The target is a cytokinin riboside 5'-monophosphate phosphoribohydrolase from Bacillota. The site is a patch of loops and neighbouring helices that mixes hydrophobic and charged side chains. The binder is a 65-residue minibinder with two helices.

Target sequence: MNITVYCGSKFGNQPHYRKDAEALGTWIGKNGHRLIYGGGWTGLMGAVSNAALKAGGEVYGIIPEFLKEIELAHDGLTKTVTVKTMAERKTIMRDEGDFFIALPGGPGTIEEITEIISLRKLHRHNKPAVFYNSDHFYDSVRDLYREMVTQGFLDQATFDTIVFADNLEAIYREIEREIAKRSRQ

Starting binder: DLEEELRELEEEAMEYYEELEEALEAYEASGGDEEYYYQIVRTRREFRKLLKRINRLEFEIERNA

This is the structural model for those sequences.
């Protein structure tokens, strides 16, 4: 499967953010999946992509031409897809993915994974979206989505499709569940 | 020491990368506002200087290993 990982260009303030990104990348590569990501070499982007490559996995990076021209593109990737704009980057990362994971990150990470959820609500796809809820990082996001349901802005069925994974094993189980689901179709 | 200096420079590079992505997104969202264009140009220039420093430091560390 094509697994899109949304993550930032920084490591965050805890060592386990990097270690988890590396473990996720390793697992993706070892299990024959393709990593789709933002194409950068810094922070969690670098951590997940380098680990997937070291594990023998395919890694596709989607990067704006402007960032590529200033040497911000990861030069070791299996494939680099160059786009003209940040908007196209988000579109390609979304459209190429079969399964979506948000690592702990900033507002851009939230924007990207929230678009997947929004499009699923609109029935534009049925692809899984998972928040990696490391150390309760995304508890507040889950609480906000729950409040949207309570206040009548989000249906319960859509909320029930959003996964908040407390550990990497939970993510791996969701990926295996999706593979099994697709093999029955 | 040299490895601590490298770590500090790499942290600075991560800050510039984030700033460049945010400025590029803001430039697009604004329809080409020149304030964001100048921010991108300034940050790109500083980032390139930083990369040169990082490359020199990495070479020095490798030579002393």

All structures and outcomes here are computed predictions, not measurements. Each trial makes substitutions in the running best and is compared with it.

## Trial 1: Positions 15 and 28

The first-helix pair p.Glu15Asp + p.Glu28Asp ranks about the same as the start. Both keep the charge on a shorter side chain. Asp15 still forms a salt bridge with target Lys10. Asp28 keeps target Thr85 and a hydrogen bond to the Met86 backbone, but loses the packing against Met86 and the bond to Ala87. Neither is carried forward.

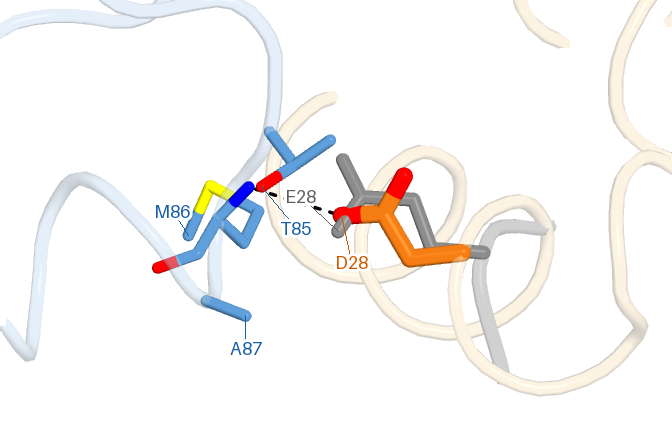
The p.Glu28Asp substitution beside target Thr85, Met86 and Ala87, with the old side chain gray, the new one orange and target residues blue. In every panel, a dashed line is a polar contact in that particular model; only those that persist from model to model count as bonds in the text.

## Trial 2: Positions 15, 17 and 21

With p.Glu15Asp + p.Tyr17Arg + p.Glu21Gln, all in the first helix, the design ranks lower and is dropped. It cannot be placed reliably on the target. Tyr17 had rested against target Ser9, Gly40, Met45 and Leu72, while Glu21 paired with target Arg89. Adding a positive charge and removing a negative one may suit this region poorly, but the effects cannot be separated.

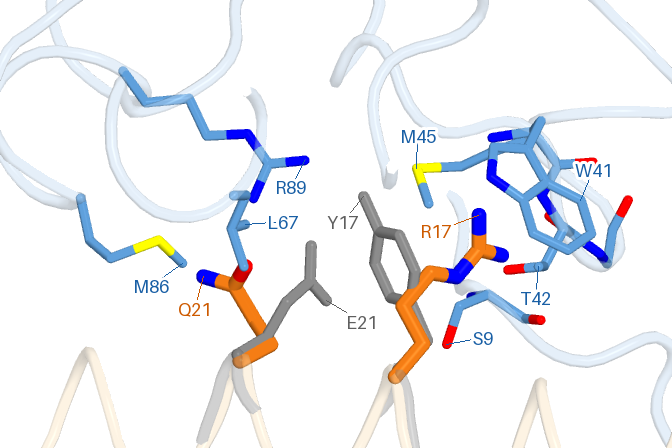
The p.Tyr17Arg and p.Glu21Gln substitutions, laid onto the earlier pose, near target Ser9, Met45, Met86 and Arg89.

## Trial 3: Positions 17 and 25

Making p.Tyr17His + p.Glu25Ile leaves the ranking essentially unchanged. The smaller His17 ring keeps target Ser9 and Leu72, trading Gly40 and Met45 for a hydrogen bond to Thr42. Ile25 meets target Met86, giving up both a salt bridge with Lys90 and an unfavorable approach to Glu111. Gains and losses may cancel, and the start remains the running best.

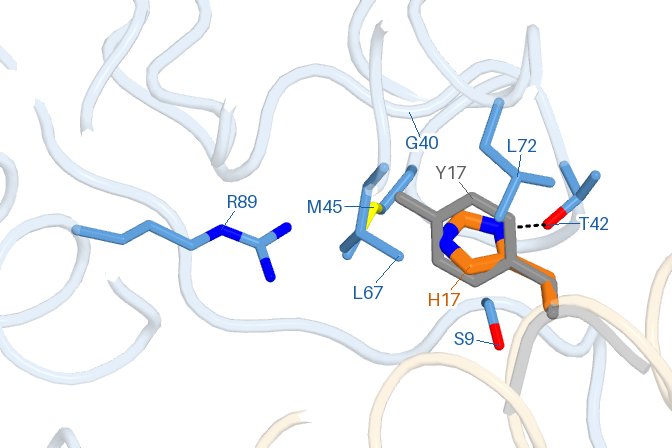
The p.Tyr17His substitution among target Ser9, Thr42, Met45 and Leu72.

## Trial 4: Positions 20 and 24

The pair p.Leu20Ile + p.Leu24Phe ranks far higher and becomes the running best. Midway along the first helix, residue 20 shifts from target Ile70 to Leu72. Phe24 keeps the leucine's contacts with target Pro64, Phe66 and Met86 and adds Leu67. Binder Tyr17 also gains target Trp41, Thr42 and a hydrogen bond to the Leu72 backbone. The larger ring plausibly fills this hydrophobic patch better, though neither substitution is tested alone.

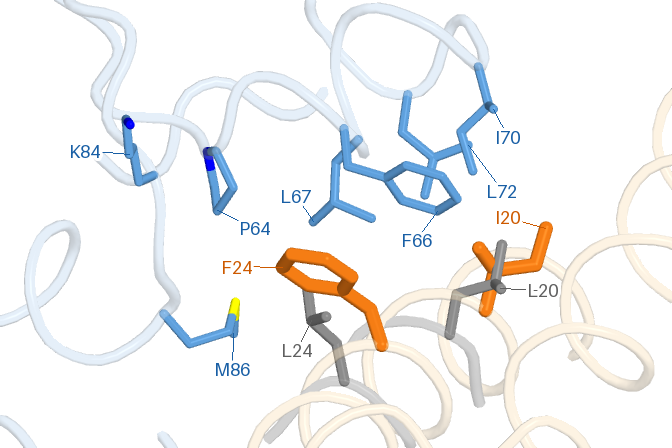
The p.Leu24Phe and p.Leu20Ile substitutions against target Pro64, Phe66, Leu67, Leu72 and Met86.

## Trial 5: Positions 20, 48 and 51

Combining p.Ile20Phe + p.Arg48Lys + p.Leu51Phe ranks far lower, so all are discarded. The binder adopts a different pose, with Phe20 touching target Trp41 and Glu71 as well as Leu72. In the second helix, residue 48 moves its salt bridge from target Glu71 to Asp75, and residue 51 leaves Trp41 for Asn50. The added bulk may not fit the earlier arrangement.

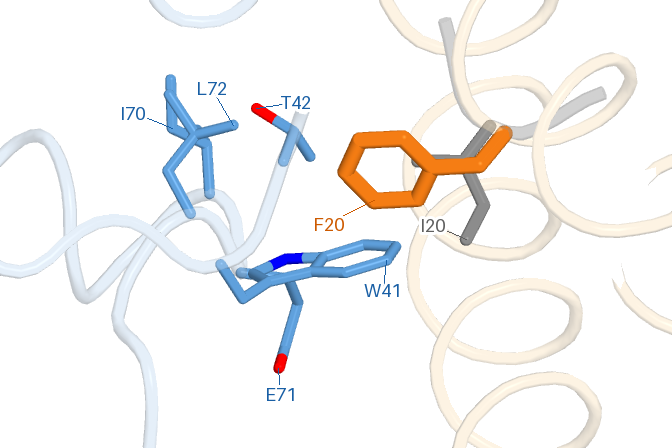
The p.Ile20Phe substitution near target Trp41, Glu71 and Leu72, with the old binder laid onto the new pose.

## Trial 6: Positions 17, 18 and 44

The set p.Tyr17Phe + p.Glu18Ala + p.Arg44Glu ranks far lower and is not kept. No dependable pose emerges. Residue 17 loses its hydroxyl, the likely donor to the target's Leu72 backbone, and residue 18 loses the charge that paired with target Lys10. Residue 44, which lay against target Ile70 from the second helix, reverses its charge. Any of these could contribute.

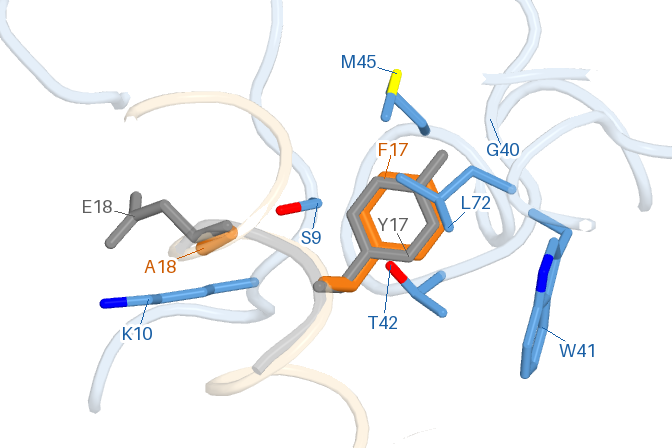
The p.Tyr17Phe and p.Glu18Ala substitutions near target Ser9, Lys10, Trp41 and Leu72.

## Trial 7: Positions 14, 25 and 51

With p.Met14Gly + p.Glu25Ile + p.Leu51Arg, the design ranks higher and takes over as the running best. In the first helix, Gly14 gives up methionine's packing against target Lys10 and Phe11, while its backbone hydrogen-bonds to Ser9. Ile25 keeps target Met86 but loses Lys90. Nearby, binder Glu10 gains target Phe11 and a salt bridge with Arg18.

Arg51 retains the leucine's contact with target Trp41, adding a salt bridge with Asp75 and hydrogen bonds to the Glu71 and Ala73 backbones. Its long stem and charged tip suit an aromatic ring beside an acidic loop, although the credit belongs to the whole set.

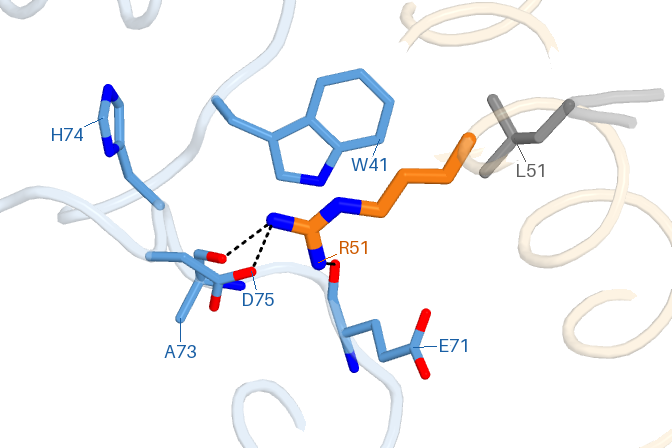
The p.Leu51Arg substitution beside target Trp41, Glu71, Ala73 and Asp75.

## Trial 8: Positions 28 and 44

The design carrying p.Glu28Gln + p.Arg44Lys ranks far lower and is set aside. Neutral Gln28 keeps target Thr85 but leaves Met86, hydrogen-bonding to the Lys84 backbone instead. Lys44 still touches target Ile70. Elsewhere, binder Tyr37 loses target Phe66, Arg48 loses its packing against Glu71, and Arg51 its bond to Ala73, suggesting that the second helix sits less snugly.

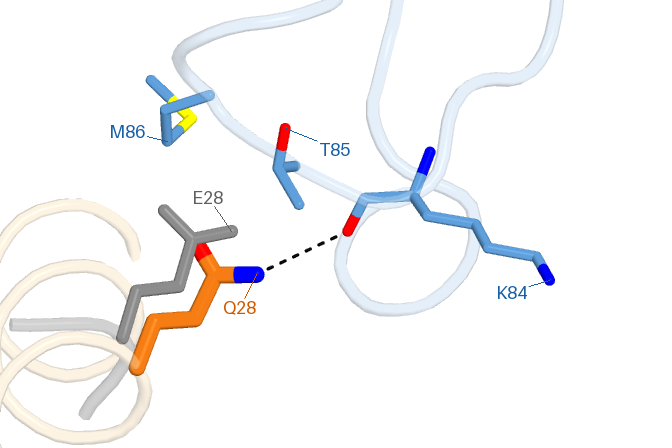
The p.Glu28Gln substitution beside target Lys84, Thr85 and Met86.

## Trial 9: Positions 22 and 28

Here p.Glu22Asp + p.Glu28Gln ranks level with the running best, which stays. Residue 22, in the first helix, has no lasting target contact either way. Gln28 touches target Thr85 and hydrogen-bonds to the Lys84 and Met86 backbones, which needs no charge. Since glutamine is tolerated here, the previous drop probably involves p.Arg44Lys, alone or in combination.

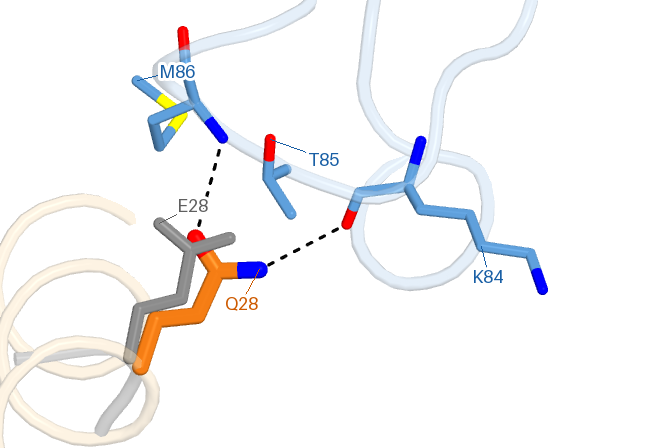
The p.Glu28Gln substitution with target Lys84, Thr85 and Met86.

## Trial 10: Positions 27 and 41

The pair p.Tyr27Trp + p.Val41Met ranks higher, giving a new running best. These positions, one in each helix, make no persistent target contact before or after, so contacts do not explain the gain. The larger side chains might improve packing within the binder, but that is conjecture.

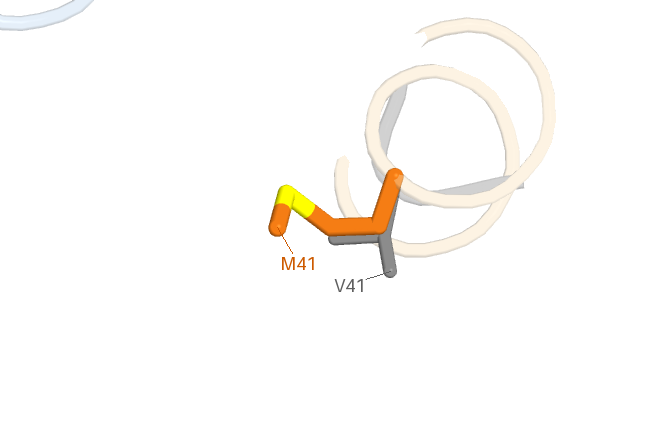
The p.Val41Met substitution, with no target residue close enough to be drawn.

## Trial 11: Positions 26 and 47

After p.Ala26Ser + p.Phe47Leu, the ranking barely moves, and neither is retained. Residue 26 stays off the interface. In the second helix, the smaller Leu47 keeps target Trp41 but loses Thr42 and Leu72. Binder Tyr17 regains a bond to the target's Leu72 backbone and binder Met41 reaches target Ile70, which may compensate.

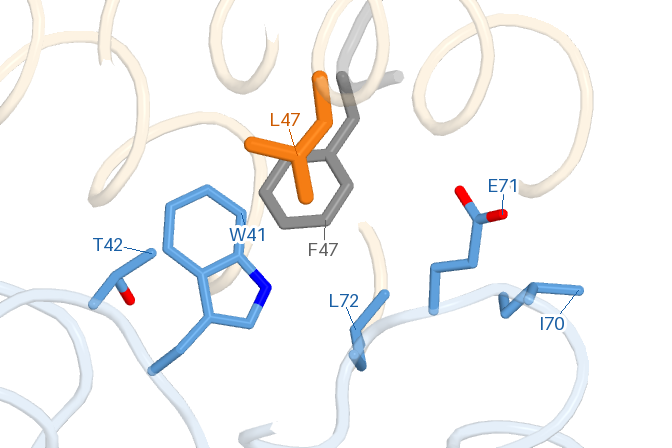
The p.Phe47Leu substitution near target Trp41, Thr42 and Leu72.

## Trial 12: Positions 15 and 65

The variant p.Glu15Asp + p.Ala65Gln ranks about even, leaving the running best in place. Asp15 loses its packing against target Lys10 but keeps the salt bridge, so side-chain length seems to matter little here. Residue 65, at the binder's tail, has no stable target contact in either form.

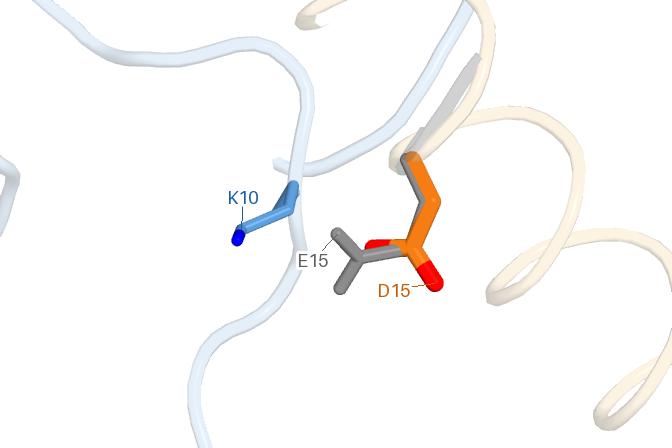
The p.Glu15Asp substitution beside target Lys10.

## Trial 13: Positions 15, 21 and 28

Together, p.Glu15Arg + p.Glu21Asp + p.Glu28Trp rank far lower and are dropped. Arg15 only grazes target Lys10, replacing a salt bridge with like charges. Asp21 still pairs with target Arg89 but no longer reaches Met86. Bulky Trp28 keeps only target Thr85, losing both packing and backbone bonding with Met86. The first helix probably loosens at several points.

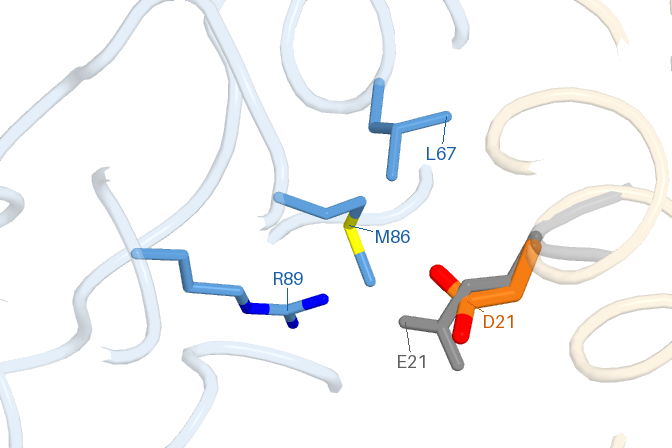
The p.Glu21Asp substitution near target Leu67, Met86 and Arg89.

## Trial 14: Positions 14, 17 and 24

The combination p.Gly14His + p.Tyr17Leu + p.Phe24Leu ranks far lower and is not adopted. Its position on the target is uncertain. Bulk is added where the binder backbone met target Ser9, and the rings that faced target Met45 and Phe66 are removed. Losing that aromatic packing is a plausible but unisolated cause.

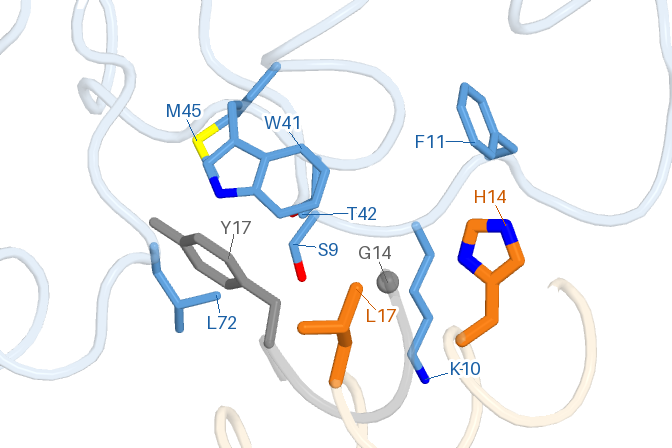
The p.Tyr17Leu and p.Gly14His substitutions near target Ser9, Lys10, Met45 and Leu72.

## Trial 15: Positions 14, 24 and 48

With p.Gly14Glu + p.Phe24Met + p.Arg48Asn, the design ranks far lower, and the running best stands. Glu14 touches target Lys10 but loses the backbone bond to Ser9. Met24 keeps all the phenylalanine's partners, though a flexible chain may fill the space differently. The short, neutral Asn48 forfeits the salt bridge with target Glu71 and only brushes that loop.

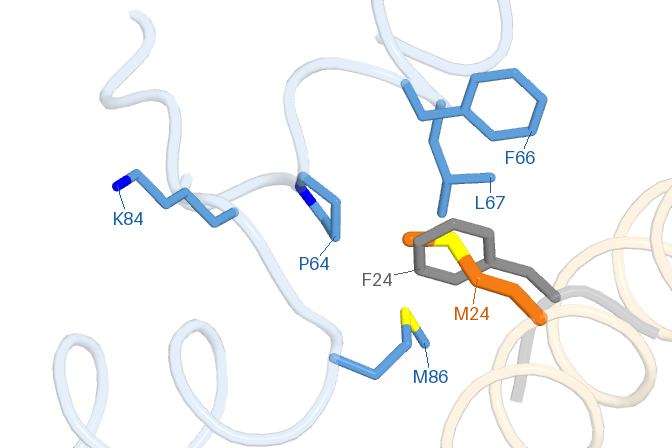
The p.Phe24Met substitution against target Pro64, Phe66, Leu67 and Met86.

## The resulting design

The overall best comes from trial 10 and ranks far higher than the start, with a confidently predicted interface. It carries p.Met14Gly + p.Leu20Ile + p.Leu24Phe + p.Glu25Ile + p.Tyr27Trp + p.Val41Met + p.Leu51Arg.

Final binder: DLEEELRELEEEAGEYYEEIEEAFIAWEASGGDEEYYYQIMRTRREFRKLRKRINRLEFEIERNA

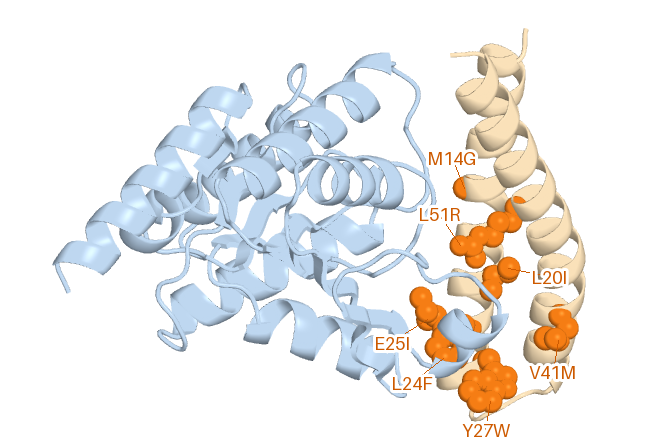
The final complex, with the target pale blue, the binder pale orange and side chains that differ from the start as orange spheres.

## What this target wants

The predictions favor a hydrophobic centre on the binder's first helix: Phe24 against target Pro64, Phe66, Leu67 and Met86, Ile20 against Leu72, and tyrosine, or perhaps histidine, at 17. Around it, they favor acids at binder positions 15 and 18 for target Lys10, and at 21 for Arg89. Binder Gly14 suits the approach to target Ser9, while position 28 accepts glutamate, aspartate or glutamine for backbone hydrogen bonding.

On the second helix, they favor arginines at 44, 48 and 51, facing target Ile70, Glu71 and Asp75 respectively, and phenylalanine or leucine at 47 against target Trp41.

The changes to avoid are inferred from combined substitutions. In the binder, they are positive charge at 15 or 17, bulky rings at 20, 28 or 51, loss of the ring at 17 or 24, and replacement of Arg44 or Arg48.